Changing a nanobody against an Omp19 domain protein

The target is the alkaline proteinase inhibitor/outer membrane lipoprotein Omp19 domain-containing protein of Histidinibacterium lentulum.

Target sequence: MAQPVAGAPPQGTAPAPASLQERLSGSRLDLREQGGDAEPMTMLLNADGTSQTSVAGLTLTARWQATGDQLCQTDVRFMGMPSDDPSPQCVRVAVSGDRITMTGPGSDGDPETMTGTITPL

Starting nanobody, numbered sequentially along the chain: QVQLQESGGGLVQAGGSLRLSCAASGTIPSIYFMGWYRQAPGKERELVASILSDGTINYADSVKGRFTISRDNAKNTVYLQMNSLKPEDTAVYYCAVLNLDRRGRLAFKFYWGQGTQVTVSS

Modelled complex:
């Protein structure tokens, strides 16, 4: 059964990755909140399954994996402090070329959207 | 959305003291980080002091022993007591808050205050 590849590049480019995991592995995401004032952030998604998110000189680390259209982080630590919620931290992801959109409920339950770019590490 | 209101800045002579306050208001379900950054003219904004939800406190080396951060969780307010002030402490001081998304999100929301000027004269 062939896997559909969302956001596949048009003609004249390399074939689209087979999965979101493949597309994001070894990438840097530069993200900004859509329609909000939150500080921009940089997320590194390492091929070894570790991640590092940086904002305002602060560091959040985790393990990451993508399944379907979801990107999830586990073992989340902020400046070494474990999250008080150990459940997986997941968002829905859409990729178009080198653009990425992440969507999930915000801190007060309203949808929150981050947008940005994907570049190789 | 979180709104931050700083107060307590001003002009002080070297060796003097100031106490900064920052009250967070709005939707504040879980604040994991409260801190103070400063930005001197022509320099990058730097973290001065922080306090995490587990009580962990960190200071920049340049202010250790002179500055004390504290928070009042009931008021969602963070304080910076600045003693033995030096002219090199002159900067705009920014309160900052991090609110982690508790429902399994990758994004967390980092908010800045509008800044309060601290000027230390010789």
């Amino acid at each position: 059964m062939a896997q559909p590849v969302a956001g596949a590049p048009p003609q004249g480019t390399a074939p689209a990755p087979a999965s979101l995991q493949e597309r994001l592995s070894g990438s840097r995401l530069d993200l900004r909140e859509q329609g909000g004032d939150a500080e921009p952030m940089t997320m590194l998604l390492n091929a070894d399954g570790t991640s590092q998110t940086s904002v305002a000189g602060l560091t959040l680390t985790a393990r990451w994996q993508a399944t379907g259209d979801q990107l999830c982080q586990t073992d989340v630590r902020f400046m070494g402090m474990p999250s008080d919620d150990p459940s997986p931290q997941c968002v829905r992801v859409a990729v178009s070329g080198d653009r990425i959109t992440m969507t999930g409920p915000g801190s007060d339950g309203d949808p929150e959207t981050m947008t940005g770019t994907i570049t190789p590490l | 959305q979180v709104q931050l209101q700083e107060s307590g800045g001003g002009l002080v002579q070297a060796g003097g003291s100031l106490r900064l306050s920052c009250a967070a208001s709005g939707t504040i379900p879980s604040i994991y980080f409260m801190g103070w950054y400063r930005q001197a003219p022509g320099k990058e904004r730097e973290l001065v002091a922080s306090i995490l939800s587990d009580g962990t406190i960190n200071y920049a080396d340049s202010v250790k022993g002179r500055f004390t951060i504290s928070r009042d969780n009931a008021k969602n307010t963070v304080y910076l007591q600045m003693n033995s002030l030096k002219p090199e402490d002159t900067a705009v001081y920014y309160c900052a808050v991090l609110n982690l998304d508790r429902r399994g999100r990758l994004a967390f929301k980092f908010y800045w205050g509008q800044g309060t000027q601290v000027t230390v004269s010789s």

All structures and binding effects here are computed predictions, and none has been measured.

Trial 1. Problem: The binder's Leu52, in CDR2, rests against target Phe78 and Met81, while the backbone of Arg105, in CDR3, hydrogen-bonds to target Gln89. What does L52N+R105E do? Solution: The variant is predicted to bind worse, so the starting design remains the baseline. Asn52 keeps only Met81, and Glu105 lies near target Glu112. Lost nonpolar contact and repulsion between like charges may both contribute.

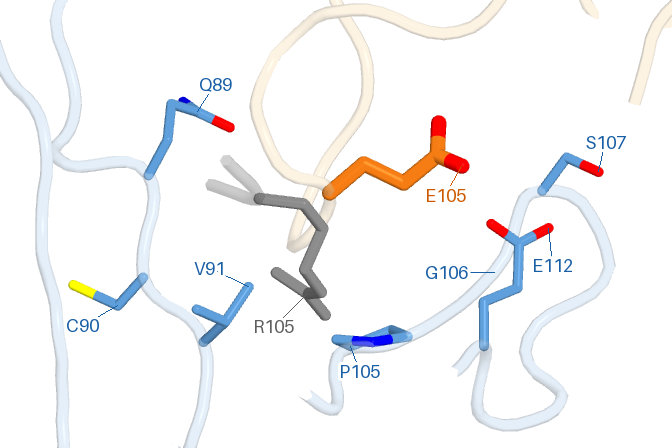
R105E near target Gln89, Pro105 and Glu112, with the old side chain gray, the new one orange and target residues blue. Here and below, any dashes link polar atoms that lie close in one sampled model; the discussion ignores those that don't recur across predictions.

Trial 2. Problem: In CDR3, Leu100 has no steady target contact and Asp101 only grazes target Gly106. How does L100Y+D101S fare? Solution: Predicted binding is about the same, and the baseline stays. Tyr100 hydrogen-bonds to target Gln89, while Ser101 brushes Gly106 and Ser107. The new bond may do little more than replace one to water.

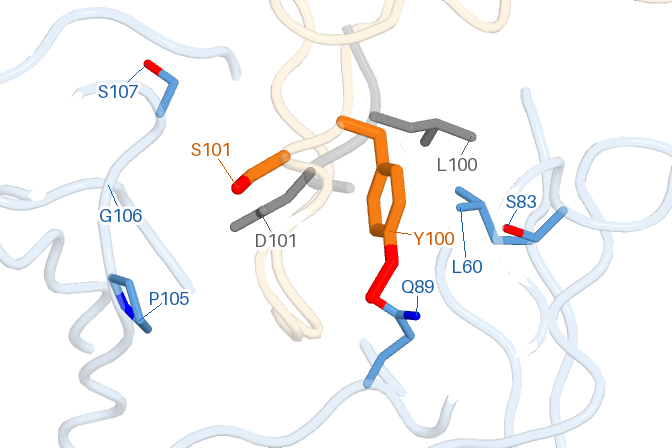
L100Y+D101S with target Gln89, Gly106 and Ser107.

Trial 3. Problem: Binder Arg105 meets target Gln89 through its backbone, and Ala107, also in CDR3, scarcely reaches target Met114. What follows from R105M+A107W? Solution: A predicted gain makes this the baseline. Met105 lies against Gln89, and Trp107 covers Val91, Met102, Thr103 and Met114 on the target's strands. The broad indole ring plausibly buries nonpolar surface that alanine leaves open, though the changes are not tested separately here.

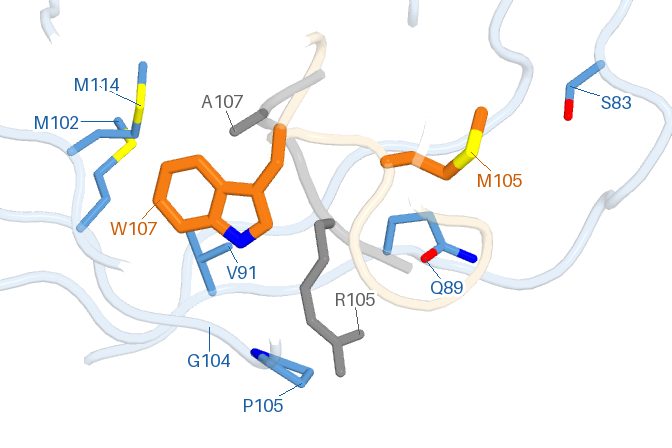
R105M+A107W with target Gln89, Val91, Met102 and Met114.

Trial 4. Problem: Leu106 in CDR3 contacts target Leu71, Gln73 and Val91. What happens with L106V? Solution: Predicted binding holds level, so Leu106 stays. Val106 gives up Leu71 but keeps the others, adding contact with Gln89 and a backbone hydrogen bond to Gln73. These may offset its shorter reach.

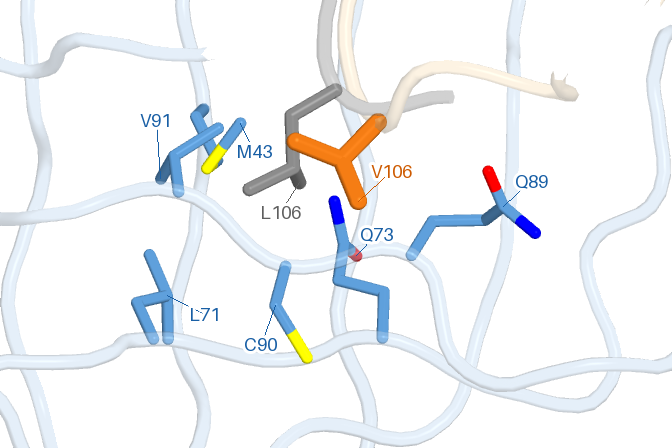
L106V with target Leu71, Gln73, Gln89 and Val91.

Trial 5. Problem: In the baseline, binder Leu52 leans on target Met81. What is the effect of L52S? Solution: The result is a large predicted loss, and the change is dropped. Ser52 leaves Met81 and only skims Phe78. A small polar side chain probably cannot cover this greasy loop, which also fits the result with asparagine in trial 1.

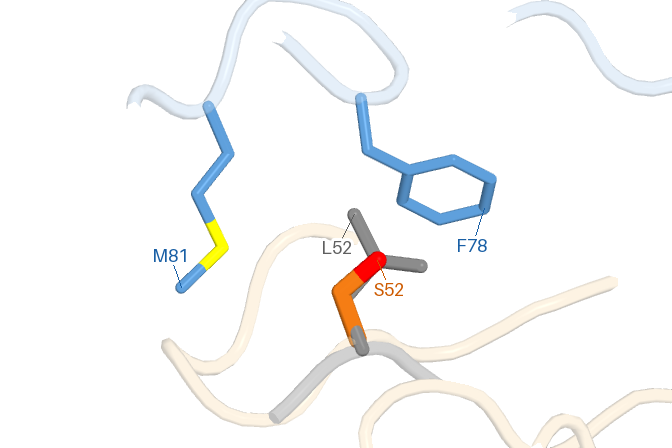
L52S with target Phe78 and Met81.

Trial 6. Problem: Asp54 in CDR2 touches target Met81, and binder Asp101 now sits against target Ser107, hydrogen-bonding to its backbone. Where does D54L+D101L lead? Solution: This variant is predicted to bind worse and is set aside. The binder shifts, Leu54 finds no steady partner, and Leu101 moves to target Ser83. Leucine's side chain cannot hydrogen-bond, which may matter at 101, but either change could be responsible.

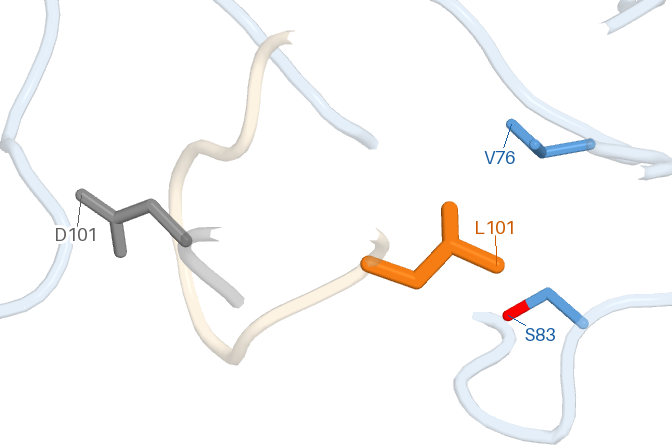
D101L with target Val76 and Ser83, the old binder laid onto the new pose.

Trial 7. Problem: Phe33 in CDR1 sits against target Leu58 and Phe78, and Tyr111 in CDR3 against target Asp37 and Ala38. What comes of F33Y+Y111V? Solution: The predicted loss is large, and neither change is kept. Tyr33 retains both partners, whereas Val111 has no steady contact. That suggests valine is too short, although a hydroxyl at 33 could also be costly in nonpolar surroundings.

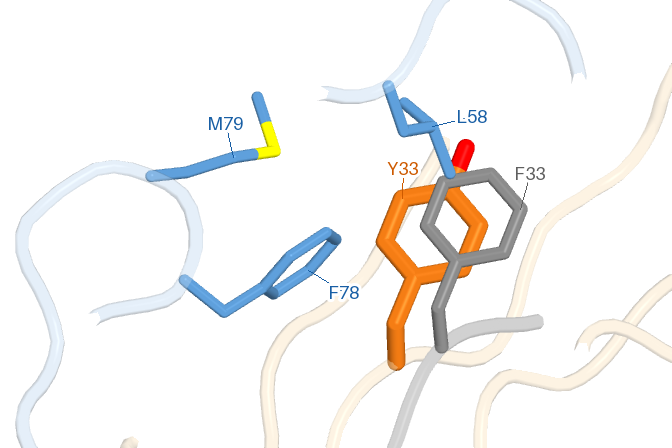
F33Y with target Leu58, Phe78 and Met79.

Trial 8. Problem: Binder Trp107 spans target Val91, Met102, Thr103 and Met114. What does W107P do? Solution: It brings a predicted loss, so tryptophan stays. Pro107 touches target Met41 and Met43 instead, leaving the former patch. Proline offers much less surface and restricts the backbone, and either could explain this single change's effect.

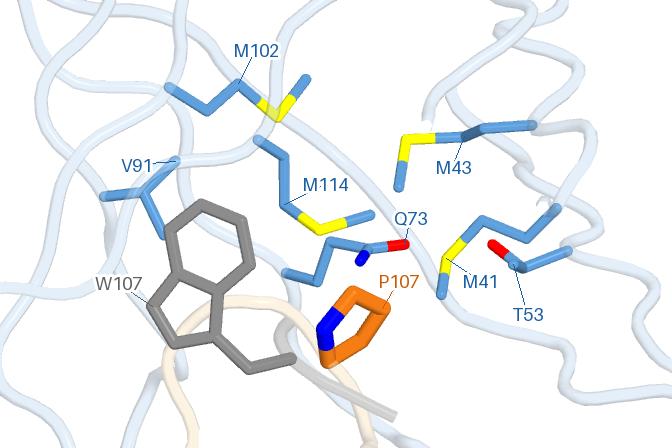
W107P with target Met41, Met43, Val91, Met102 and Met114.

Trial 9. Problem: Phe108 in CDR3 contacts target Leu60. How does F108V compare? Solution: There is essentially no predicted change, and the baseline stands. Val108 touches target Val55 instead. One nonpolar contact seems to replace another, suggesting that this position does not need an aromatic ring.

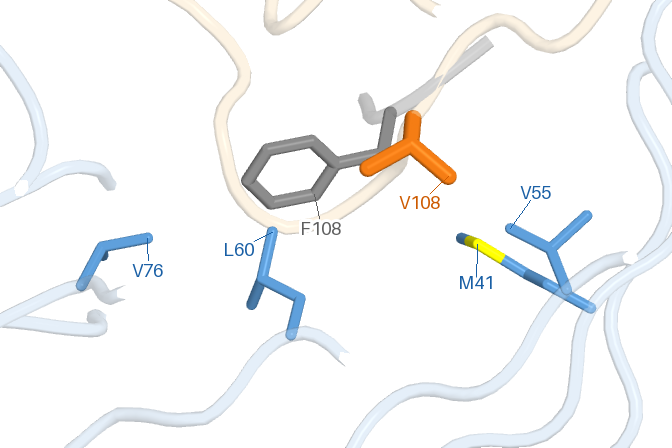
F108V with target Val55 and Leu60.

Trial 10. Problem: Binder Phe33 still contacts target Leu58 and Phe78, and binder Phe108 contacts target Leu60. What about F33W+F108L? Solution: The pair is predicted to bind far better and becomes the baseline. Trp33 keeps the same partners with a larger ring, while Leu108 nestles among target Thr53, Ser54, Val55, Leu60 and Phe78. Leucine may fit where phenylalanine is too bulky and valine too short, but the credit cannot be divided between the changes.

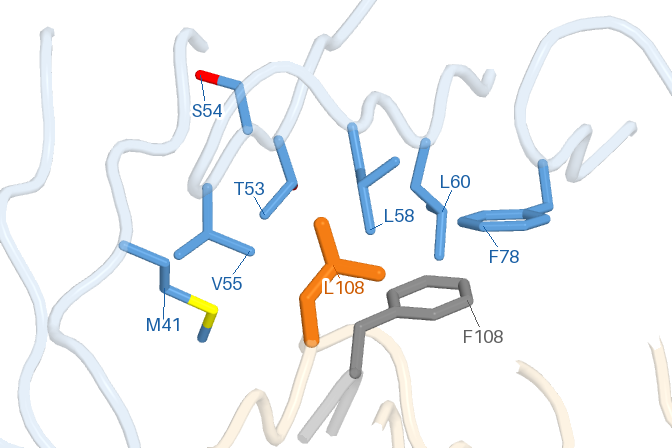
F33W+F108L, showing position 108 with target Thr53, Val55, Leu60 and Phe78.

Trial 11. Problem: Arg103 in CDR3 lightly brushes target Asp85 and Gln89. Binder Trp107 now also reaches target Met41 and hydrogen-bonds to Glu112. What results from R103G+W107P? Solution: A large predicted loss leaves the baseline in place. The pose shifts, and Pro107 touches only target Ala38, Glu112 and Met114, without the hydrogen bond. Gly103 remains peripheral. Trial 8 makes proline a likely cause, though glycine may also loosen the loop.

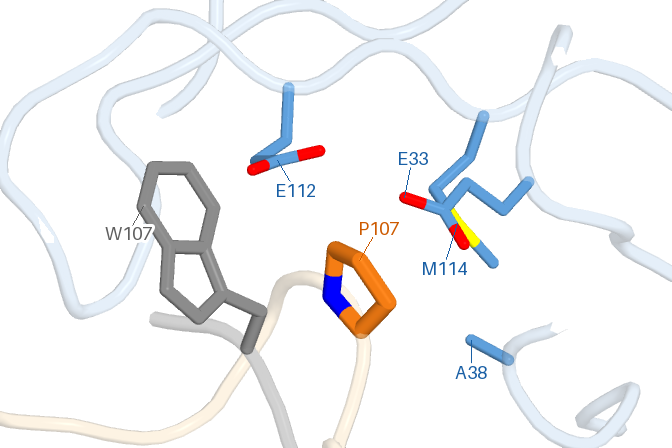
W107P with target Ala38, Glu112 and Met114, the old binder laid onto the new pose.

Trial 12. Problem: Ile31 in CDR1 makes no steady contact with the target. What is the effect of I31K? Solution: The variant is predicted to bind much worse and is discarded. Lys31 forms a salt bridge with target Asp84, but the pose shifts and binder Trp107 loses target Met41 and Met102. The charge pair may come at the expense of better packing elsewhere, or isoleucine may help shape CDR1.

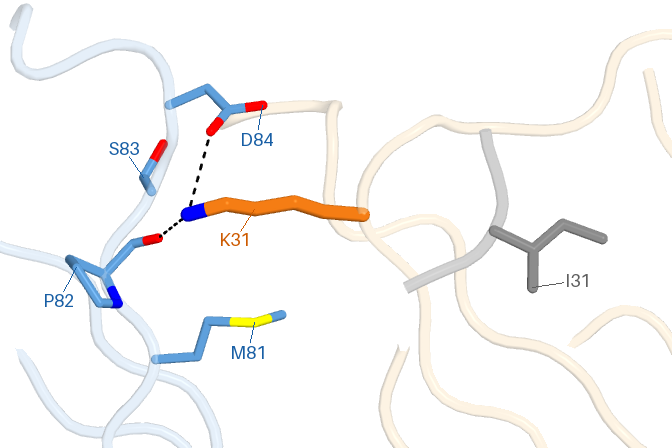
I31K with target Met81 and Asp84, the old binder laid onto the new pose.

Trial 13. Problem: Gly104 in CDR3 makes only glancing contact with target Gln89. What happens with G104S? Solution: This change gives a predicted gain and is carried forward. Ser104 hydrogen-bonds to Gln89, and nearby binder Arg102 gains hydrogen bonds along target Pro82, Ser83 and Asp84. Since a bond to Gln89 brings no evident benefit in trial 2, serine may help chiefly by steadying the loop.

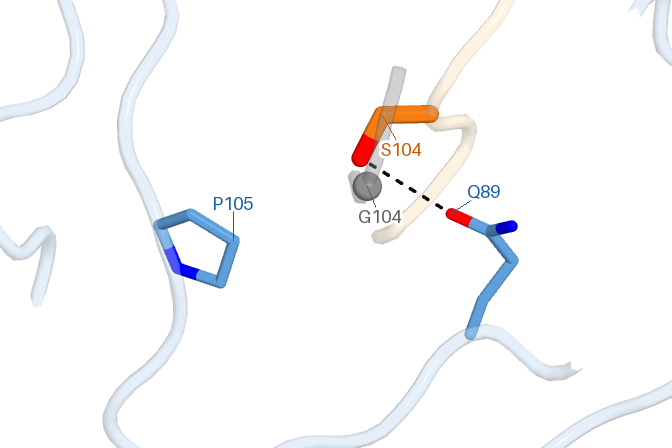
G104S with target Gln89 and Pro105, the old binder laid onto the new pose.

Trial 14. Problem: Phe110 in CDR3 pairs backbone to backbone with target Glu39 and contacts Val55, Ala56 and Leu58, while binder Tyr111 lies against target Asp37 and Ala38. How does F110W+Y111V fare? Solution: The predicted loss is large, and the baseline stays. The variant cannot be placed reliably on the target, so its contacts cannot explain the result. Tryptophan may crowd the site, but Y111V, shared with trial 7, is also suspect.

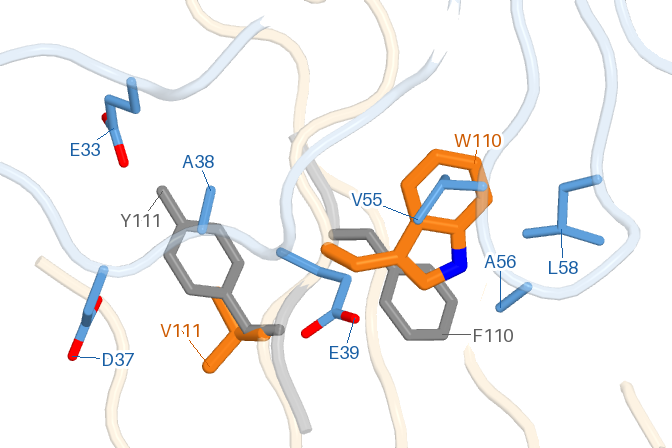
F110W+Y111V with target Asp37, Glu39, Val55 and Leu58, the variant laid onto the earlier design's pose.

Trial 15. Problem: Leu98 in CDR3 touches target Phe78, and binder Leu108 fits among target Thr53, Val55, Leu58, Leu60, Phe78 and their neighbors. What does L98A+L108S do? Solution: The pair is predicted to bind far worse and is not kept. In a shifted pose, Ala98 has no steady contact and Ser108 reaches only target Met41 and Val55. Both changes remove cover from Phe78, probably weakening the nonpolar core of the interface.

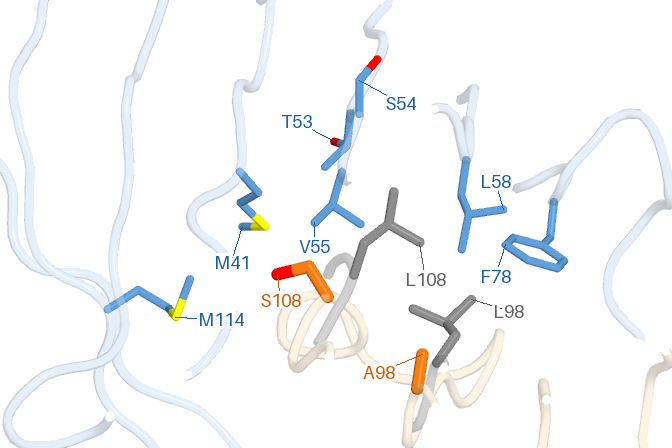
L98A+L108S with target Met41, Val55, Leu58 and Phe78.

Trial 16. Problem: Binder Arg102 hydrogen-bonds along target Pro82 to Asp84 and forms a salt bridge with Asp84, while binder Leu108 occupies its site by target Val55 and Leu60. What follows from R102L+L108F? Solution: With a predicted loss, neither change is adopted. Leu102 merely touches target Ser83, and binder Ser104 loses its bond to Gln89. Phe108 keeps much of leucine's site, so the lost polar network is a plausible cause, though a poorer fit at 108 may contribute.

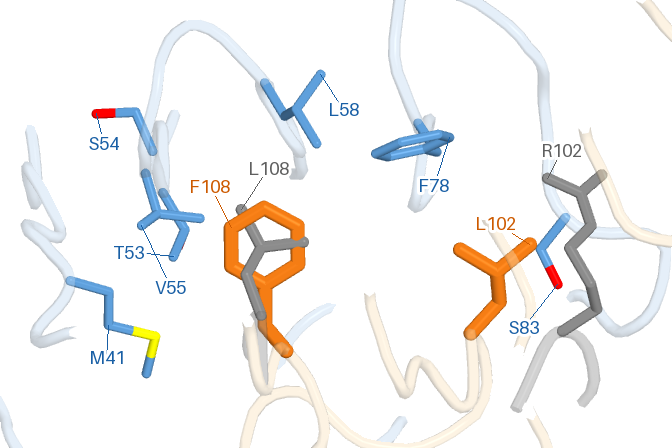
R102L+L108F with target Val55, Phe78 and Ser83.

The best design comes from trial 13 and carries F33W+G104S+R105M+A107W+F108L. It is predicted to bind far better than the start, with a confidently modelled interface.

Final sequence: QVQLQESGGGLVQAGGSLRLSCAASGTIPSIYWMGWYRQAPGKERELVASILSDGTINYADSVKGRFTISRDNAKNTVYLQMNSLKPEDTAVYYCAVLNLDRRSMLWLKFYWGQGTQVTVSS

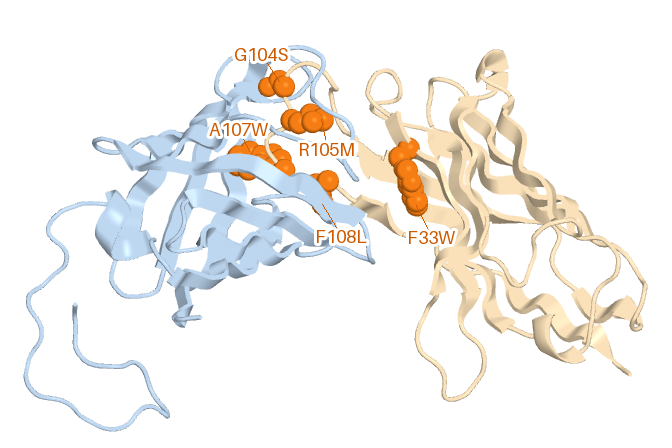
The final complex, with the target pale blue, the binder pale orange and side chains that differ from the start as orange spheres.

What does this target want from a binder? The predictions favor nonpolar cover for its Val55, Leu58, Leu60, Phe78 and Met81, supplied by binder Trp33, Leu52, Leu98, Met105, Leu108 and Phe110. They also favor a broad aromatic side chain at binder position 107, over target Val91, Met102 and Met114. Position 106 accepts leucine or valine. Single changes support Leu52, Ser104 and Trp107 most directly, while the other preferences rest on paired changes or contacts.

Around this core, the predictions favor well-placed polar partners: binder Ser104 for target Gln89, and Arg102 for the loop at target Asp84. Binder Lys109 pairs with target Glu33 and Glu112, and framework Tyr37 and Trp112 hydrogen-bond to target Ala56 and Glu39, respectively, though none of these is varied.

The predictions argue against small polar residues at binder position 52, proline at 107 and lysine at 31. Less certainly, they disfavor glutamate at 105, valine at 111 and shrinking the leucines at 98 and 108 together. A new hydrogen bond or salt bridge appears most useful when the surrounding packing survives.